Scientist: The target is the ferredoxin-type protein NapF from Vibrionaceae, with this sequence: MFDRSRRRLLTRRSKPEQQRLPWMVNDDIFTDGCTRCGKCAAACETQIIIHGDGGFPEVDFKRGECTFCYRCADVCPEPLFHPQTTPAWAMVAEIGEGCLAYQHVECRSCGDMCETQAIRFRLQPGGVAQPELEATNCTGCGACVSVCPTSAITVVNPKNKES

The starting design is an 89-residue minibinder: DHELKKDARILIKNVNIAIKKLEAKKKHVKAILKIFKIGEKIKNKYPNEIYVQVLGIFLDKFKKHFKHFSKRRLKKFLKIILRWLENIL

Structure prediction before any mutation:
Amino acid sequence: MFDRSRRRLLTRRSKPEQQRLPWMVNDDIFTDGCTRCGKCAAACETQIIIHGDGGFPEVDFKRGECTFCYRCADVCPEPLFHPQTTPAWAMVAEIGEGCLAYQHVECRSCGDMCETQAIRFRLQPGGVAQPELEATNCTGCGACVSVCPTSAITVVNPKNKES
Amino acid sequence: DHELKKDARILIKNVNIAIKKLEAKKKHVKAILKIFKIGEKIKNKYPNEIYVQVLGIFLDKFKKHFKHFSKRRLKKFLKIILRWLENIL
Repeated sequence: MFDRSRRRLLTRRSKPEQQRLPWMVNDDIFTDGCTRCGKCAAACETQIIIHGDGGFPEVDFKRGECTFCYRCADVCPEPLFHPQTTPAWAMVAEIGEGCLAYQHVECRSCGDMCETQAIRFRLQPGGVAQPELEATNCTGCGACVSVCPTSAITVVNPKNKES
Repeated sequence: DHELKKDARILIKNVNIAIKKLEAKKKHVKAILKIFKIGEKIKNKYPNEIYVQVLGIFLDKFKKHFKHFSKRRLKKFLKIILRWLENIL
């Protein structure tokens, strides 16, 4: 009892919060309960769920977007997912320094793929339009990730960002 | 460059062929592979053009992953390639 509390305290700083799938429970609970059965990956209608670290499922946005269909949660035989009526996750897109528009090369691909209008391009006098991300409109669906030629876009948990 | 624009128009025609096959629910993989072949020729012919270098990177990423894309995502991706190519013109 006392020894177990000390081990959690000593190791918790080295483990970032990881959001593998939408609606998943806390990662510690998820990895303790997940049998790595692969049913979620098989059920995913866009086929974006892969076997990640330790064989646990995670979304790979290089393969496509999440449609928030809830099928991964529905087929899971373990109580590892929140109800569909709750928010799927807090993940948002982040546009990194490799963005071609920041380097004055015309590119609007991420905005073209963004169905919620979270990524819009601001016109610049005499220059290349610049992307702006409105986080409140972003669902974290990842549709923008694979269309970025320089792989400048990641989907991140904003609670993990440093200030 | 007049030659680059001519080659870009050829690639545009082939992208439109792939889109039409997707819309008609016909076999589309060979049409998409032809897009990659033409893109590789353009990359080799214009290695110092910035827009061609970026097109090459984009097509290489597409080539690596396109078999995992849904037909809906394939069509969207091809339309984005069209927009990119029109920016070269």

Where do they meet?

Colleague: The structures and outcomes here all come from computation, with nothing measured experimentally. The binder's third and fourth helices cover a largely nonpolar patch formed by the target's L100, V105, M113, V147 and P149. Among and around these lie the target's serines S109, S146 and S151, its acidic E65, D112 and E115, and its basic K62, R63 and R108.

Scientist: With the starting design as the running best, how well does the binder bind after K61->R?

Colleague: Probably about as well as before, according to the prediction. On helix 3, K61 rests against the target's P149 and hydrogen-bonds to S151. Arginine keeps that bond, touches the target's S146 and bonds to the backbone of C148 and P149. The added bonds bring no clear advantage, so lysine stays.

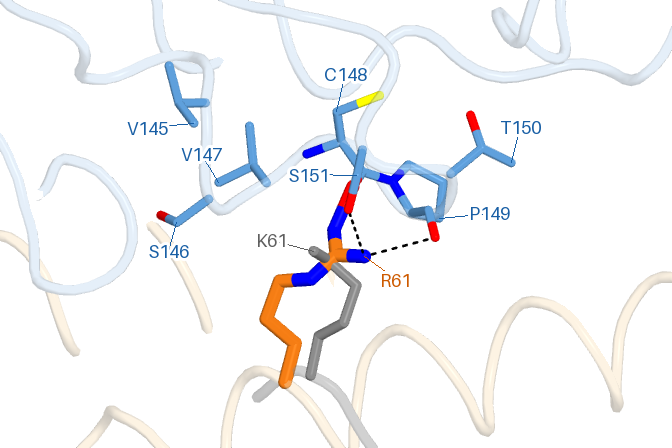
K61->R is shown near target C148, P149 and S151, with the old side chain gray, the new one orange and the target's residues blue. Each close-up shows one of several predicted models, with close polar atoms joined by dashes; the text counts only contacts that most of the models share.

Scientist: Could you help me understand how F69->Y + R72->N affects recognition of the target?

Colleague: Predicted recognition looks essentially the same. The binder's loop residue F69 lies against target R63, which tyrosine only grazes. On helix 4, asparagine gives up R72's salt bridges to target E65 and E115 and finds no lasting partner. Those contacts may contribute little here, though the paired edits cannot be judged separately. Neither is kept.

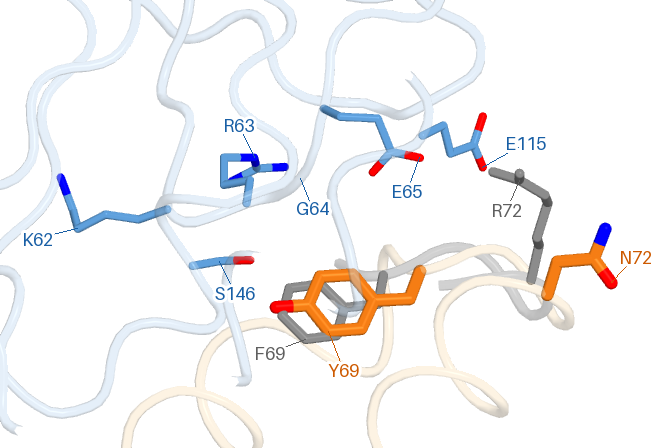
F69->Y + R72->N is shown with target R63, E65 and E115.

Scientist: Choose one label for I80->Y: beneficial, detrimental, or neutral.

Colleague: Detrimental in the prediction, and by a wide margin. I80, on helix 4, nestles among the target's S109, D112, M113 and V147. Tyrosine cannot be placed with any certainty, so I can only infer that its large ring is too much for that space.

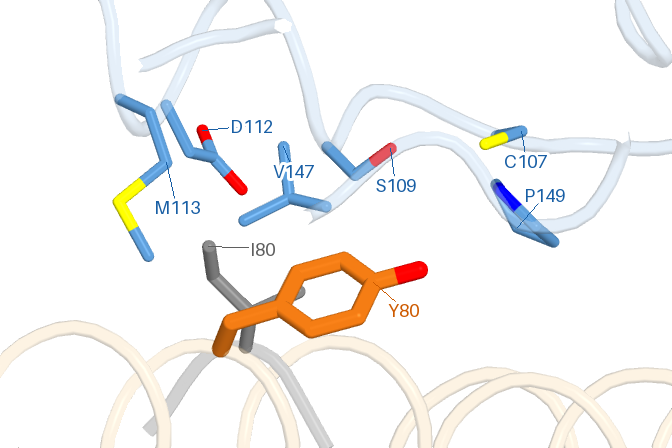
I80->Y is shown among target S109, D112, M113 and V147.

Scientist: How well does the candidate with R83->K bind?

Colleague: It is expected to bind about as well as the running best. R83, on helix 4, lies against target D112 and forms a salt bridge with it. Lysine is also long and positive and does both jobs, which plausibly explains the tie. Arginine stays.

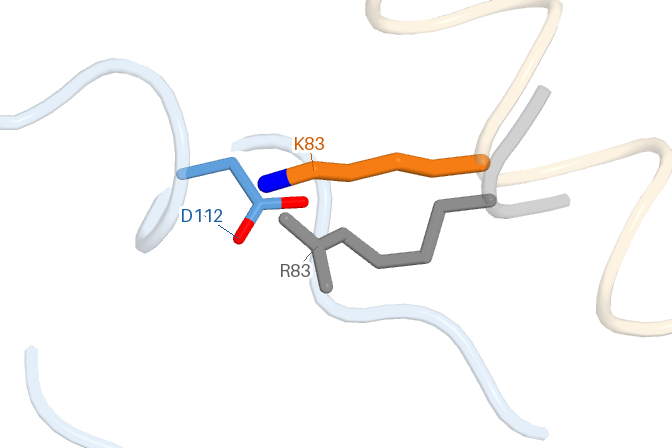
R83->K is shown beside target D112.

Scientist: What does I80->S do to recognition?

Colleague: It looks essentially unchanged in the model. Serine trades isoleucine's broad packing for a hydrogen bond to target S109, while the binder's R83 gains contact with target R108. These gains may offset the lost nonpolar surface. The starting design remains the running best.

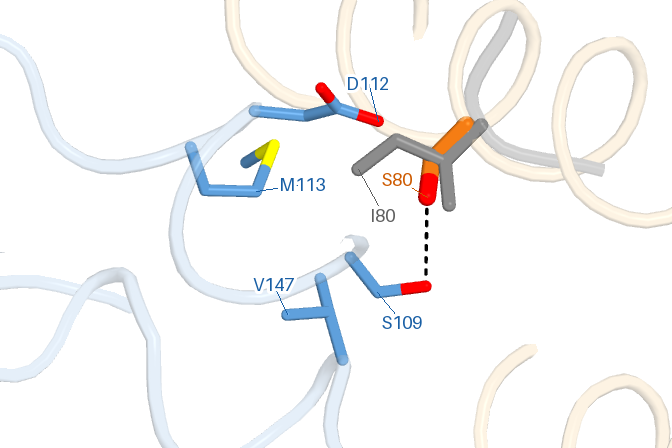
I80->S is shown with target S109, D112, M113 and V147.

Scientist: Is W84->H beneficial, detrimental, or neutral?

Colleague: Beneficial, with a large predicted gain. On helix 4, tryptophan sits against the target's L100 and C107, whereas histidine hydrogen-bonds to S109. The binder's V54 also loses its contact with target P149. My inference is that a smaller side chain lets the helix settle more comfortably, though this edit alone cannot separate size from hydrogen bonding. This candidate becomes the running best.

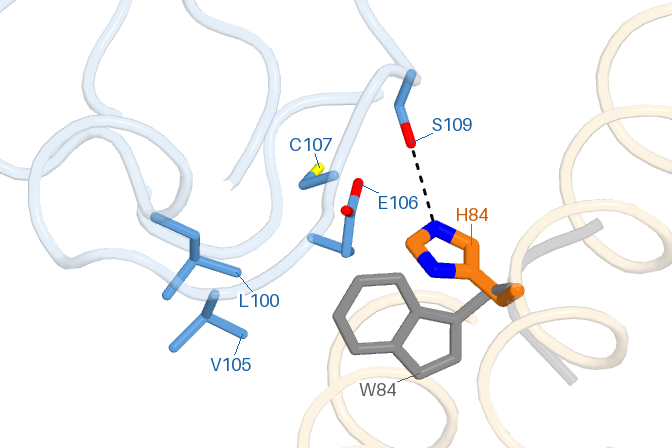
W84->H is shown near target L100, C107 and S109.

Scientist: With H84 in place, how well does the binder bind after I80->T?

Colleague: The prediction is less well than before. Isoleucine here touches the target's S109, D112 and V147, while the smaller, more polar threonine reaches only S109. A new bond from binder K61 to the backbone of target C148 does not rescue it. Lost packing may be the cost. Serine's tie comes with a hydrogen bond that threonine lacks, and with W84 still present, so the two cases differ.

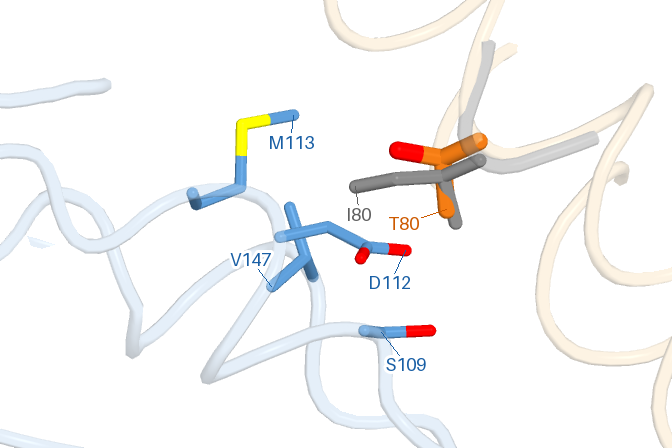
I80->T is shown among target S109, D112, M113 and V147.

Scientist: I wonder how R83->Q affects recognition.

Colleague: Recognition is predicted to suffer. Arginine lies against the target's R108 and D112, pairing with the aspartate despite the like charge of R108 nearby. Neutral glutamine hardly reaches either. Losing that hold without a replacement seems the likely cost, even though binder R72 gains a salt bridge to target E65.

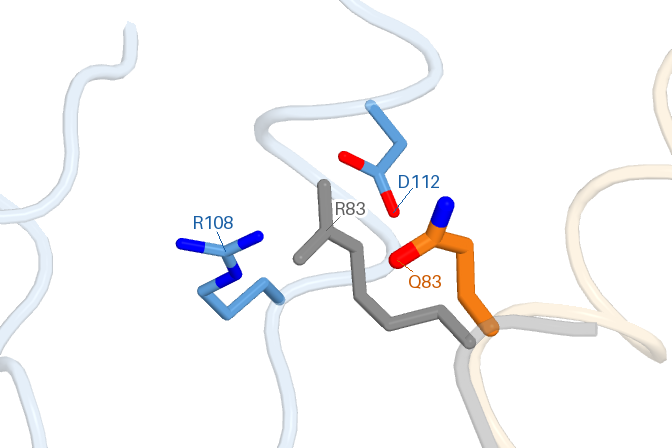
R83->Q is shown beside target R108 and D112.

Scientist: Which label fits N87->L: beneficial, detrimental, or neutral?

Colleague: Detrimental, as modelled. N87, near the end of helix 4, only brushes target E106, while leucine settles against it. Putting a greasy side chain beside a carboxylate may hinder its hydration without offering a polar partner. Asparagine stays.

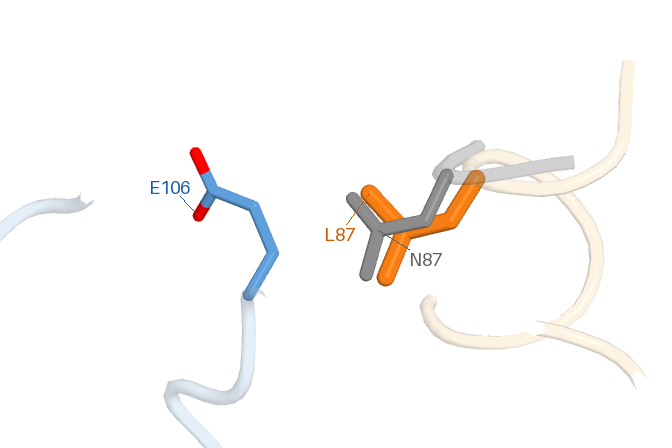
N87->L is shown next to target E106.

Scientist: After R73->F + F77->H, how well does this binder bind?

Colleague: Probably better than before, the prediction says. Both positions are on helix 4. R73 forms a salt bridge with target E65 and hydrogen-bonds to S146 and the backbone of A143. Phenylalanine gives those up and lies across the target's G64, E65, M113 and A143. At binder position 77, histidine loses phenylalanine's contact with target M113, keeps V147 and hydrogen-bonds to S146.

The two positions thus appear to swap duties, one taking over the methionine and the other the serine, though neither edit can take the credit alone. Elsewhere, binder F69 gains packing against target R63 and G64, and binder K61 bonds to the backbone of target C148, while binder R83 loses its packing against target D112 but keeps the salt bridge. Both edits join the running best.

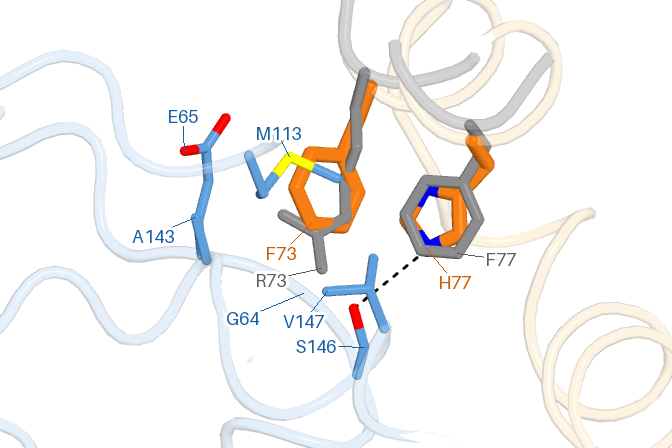
R73->F + F77->H is shown with target G64, E65, M113, A143, S146 and V147.

Scientist: How does recognition respond to R83->Y?

Colleague: Computed recognition stays about level. The salt bridge to target D112 goes, but so does the positive charge close to R108. Tyrosine rests against the target's C107 and R108 and hydrogen-bonds to E106 and the R108 backbone, while binder I80 loses touch with target V147. Unlike glutamine, tyrosine seems to replace what it removes. The running best keeps arginine.

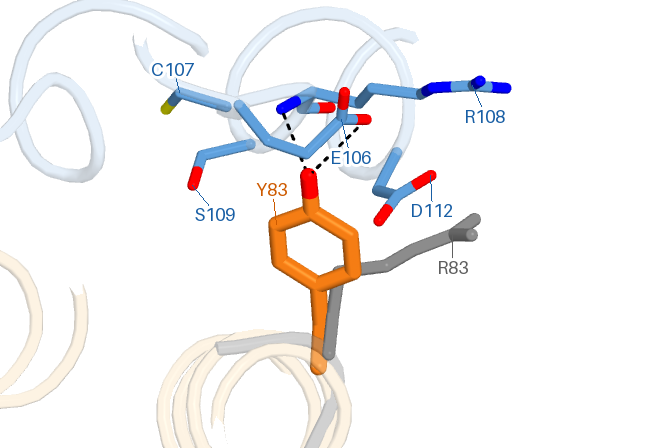
R83->Y is shown near target E106, C107, R108 and D112.

Scientist: Would you call H84->M beneficial, detrimental, or neutral?

Colleague: Neutral, by prediction. Methionine loses the hydrogen bond to target S109 and only skims that residue and P149. Other contacts shift: the binder's V54, H65 and H68 gain packing, while its K61 and F69 lose some. The tie suggests that histidine's advantage over tryptophan owes more to shedding bulk than to the bond. H84 stays.

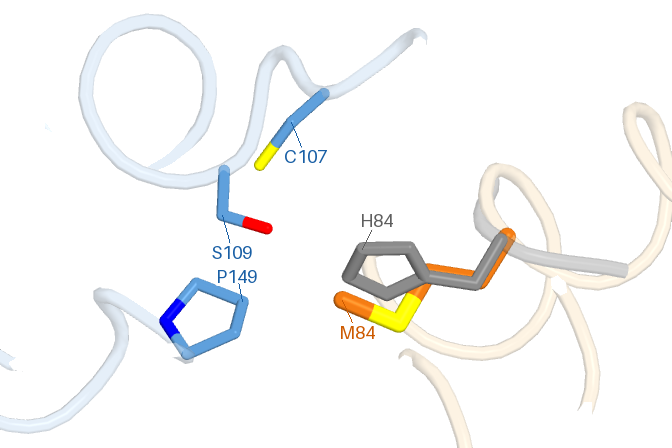
H84->M is shown with target C107, S109 and P149.

Scientist: How well does the binder do with F73->Q?

Colleague: It is predicted to bind far less well. Of the ring's contacts with target G64, E65, M113 and A143, glutamine retains only E65. The binder's H77 also loses its bond to target S146, and its H65 and F69 lose contact with target K62 and G64, respectively. I infer that the broad nonpolar ring both covers this patch and steadies its neighbours.

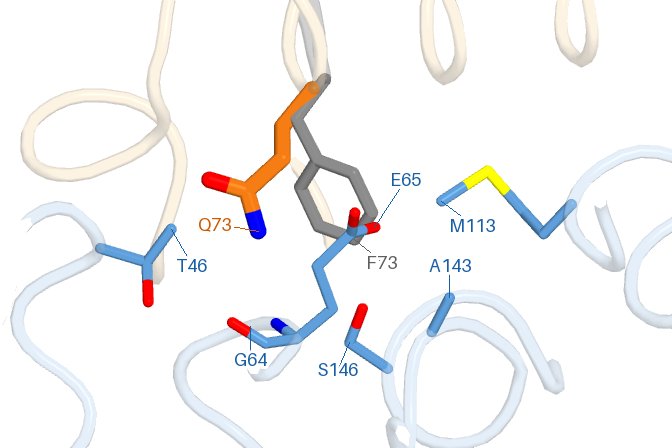
F73->Q is shown among target G64, E65, M113 and A143.

Scientist: Can you explain the effect of Y51->N on recognition?

Colleague: Recognition is expected to be much the same. Y51, on helix 3, leans on the target's V105 and E106 and hydrogen-bonds to the E106 backbone. Asparagine makes no persistent contact, so the contacts do not explain the tie. Tyrosine is retained.

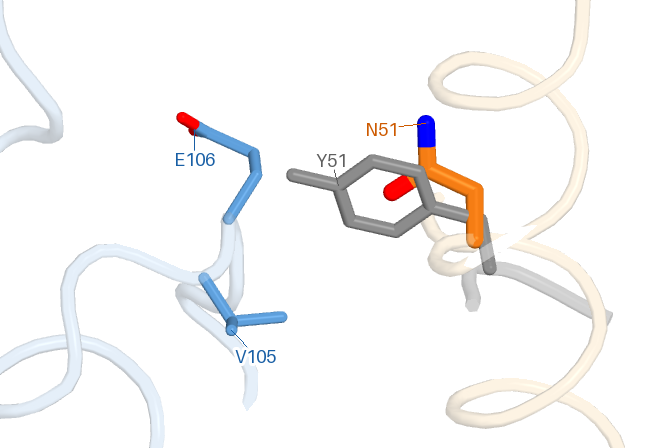
Y51->N is shown beside target V105 and E106.

Scientist: Pick a label for I57->L: beneficial, detrimental, or neutral.

Colleague: Beneficial, in the prediction. At this helix 3 position, both side chains rest on target P149, so the contacts offer no explanation. Leucine branches farther from the backbone and generally suits a helix better, which might contribute. L57 is carried into the running best.

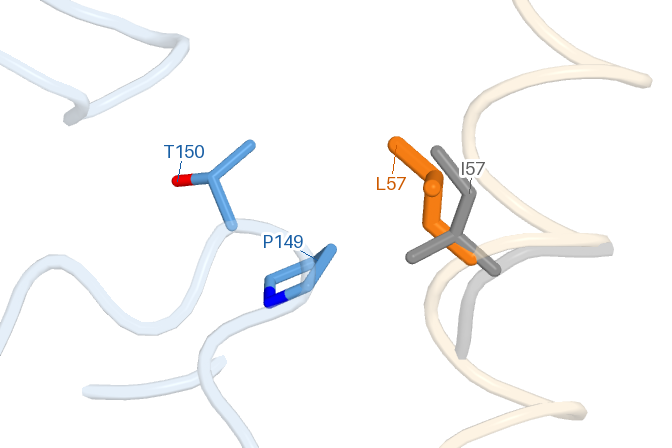
I57->L is shown near target P149 and T150.

Scientist: After L57->M + H68->W, how well does the candidate bind?

Colleague: About as well as before, as modelled. Both edits are on helix 3. Methionine keeps leucine's contact with target P149 and adds T150. Tryptophan keeps histidine's contact with target R63, adds packing against Q47 and bonds to it through its own backbone. The pair touches more of the target without evident gain, and neither edit is kept.

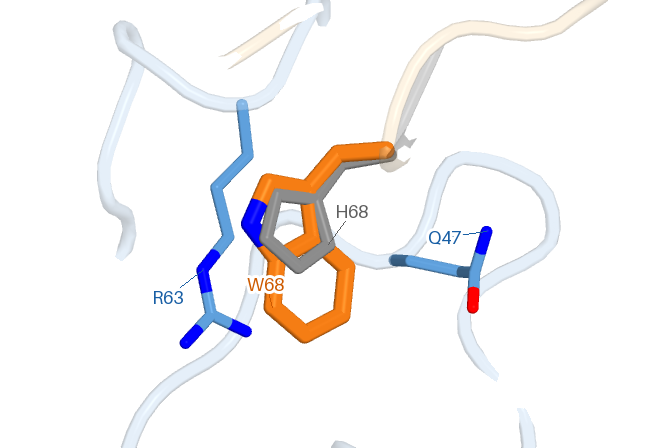
H68->W is shown with target Q47 and R63.

Scientist: What happens to recognition with H84->E?

Colleague: Predicted recognition suffers. Glutamate hydrogen-bonds to target S109 just as histidine does, so that bond is not sufficient. Since uncharged methionine is tolerated, the trouble may be a negative charge that is costly to shield from water at the interface. Histidine stays.

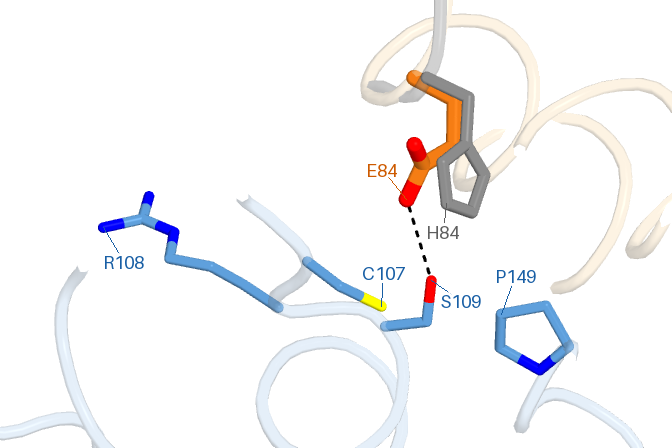
H84->E is shown near target C107, R108, S109 and P149.

Scientist: Which design is best overall?

Colleague: The one carrying I57->L + R73->F + F77->H + W84->H. It is predicted to bind far better than the start, and its interface is modelled with confidence. Its sequence is: DHELKKDARILIKNVNIAIKKLEAKKKHVKAILKIFKIGEKIKNKYPNEIYVQVLGLFLDKFKKHFKHFSKRFLKKHLKIILRHLENIL

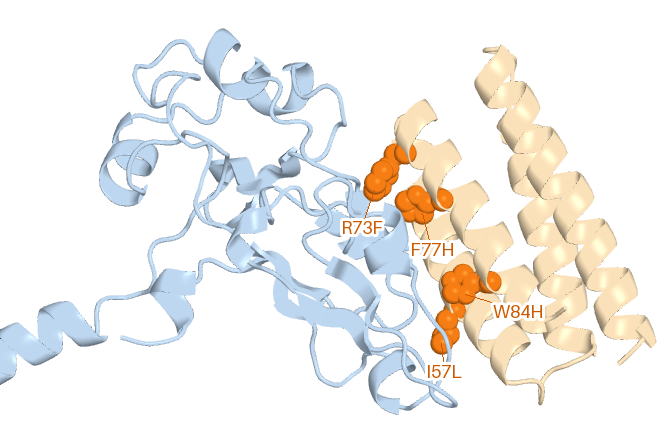
The whole final complex is shown with the target pale blue, the binder pale orange and the side chains that differ from the start as orange spheres.

Scientist: So what does this target want from a binder?

Colleague: On helix 4, the predictions favor nonpolar packing with well-placed polar partners. The binder's F73 covers target G64, E65, M113 and A143, accompanied by binder H77 bonding to target S146. Binder I80 fits against target M113 and V147. At binder position 84, histidine or methionine serves, both smaller than tryptophan and neither acidic. Position 83 seems to need a side chain that engages the target, through either a positive charge at D112 or tyrosine's contacts around R108.

On helix 3, they favor leucine over isoleucine at 57, against target P149, and accept lysine or arginine at 61, beside target S151. The binder's I50, V54 and F58 supply further nonpolar contacts, though no edit tests them.

The predictions argue most strongly against glutamine at binder position 73, tyrosine at 80 and tryptophan at 84. They also disfavor threonine at 80, glutamine at 83, glutamate at 84 and leucine at 87. Overall, they favor matching each side chain's size and charge to its site over simply adding contacts.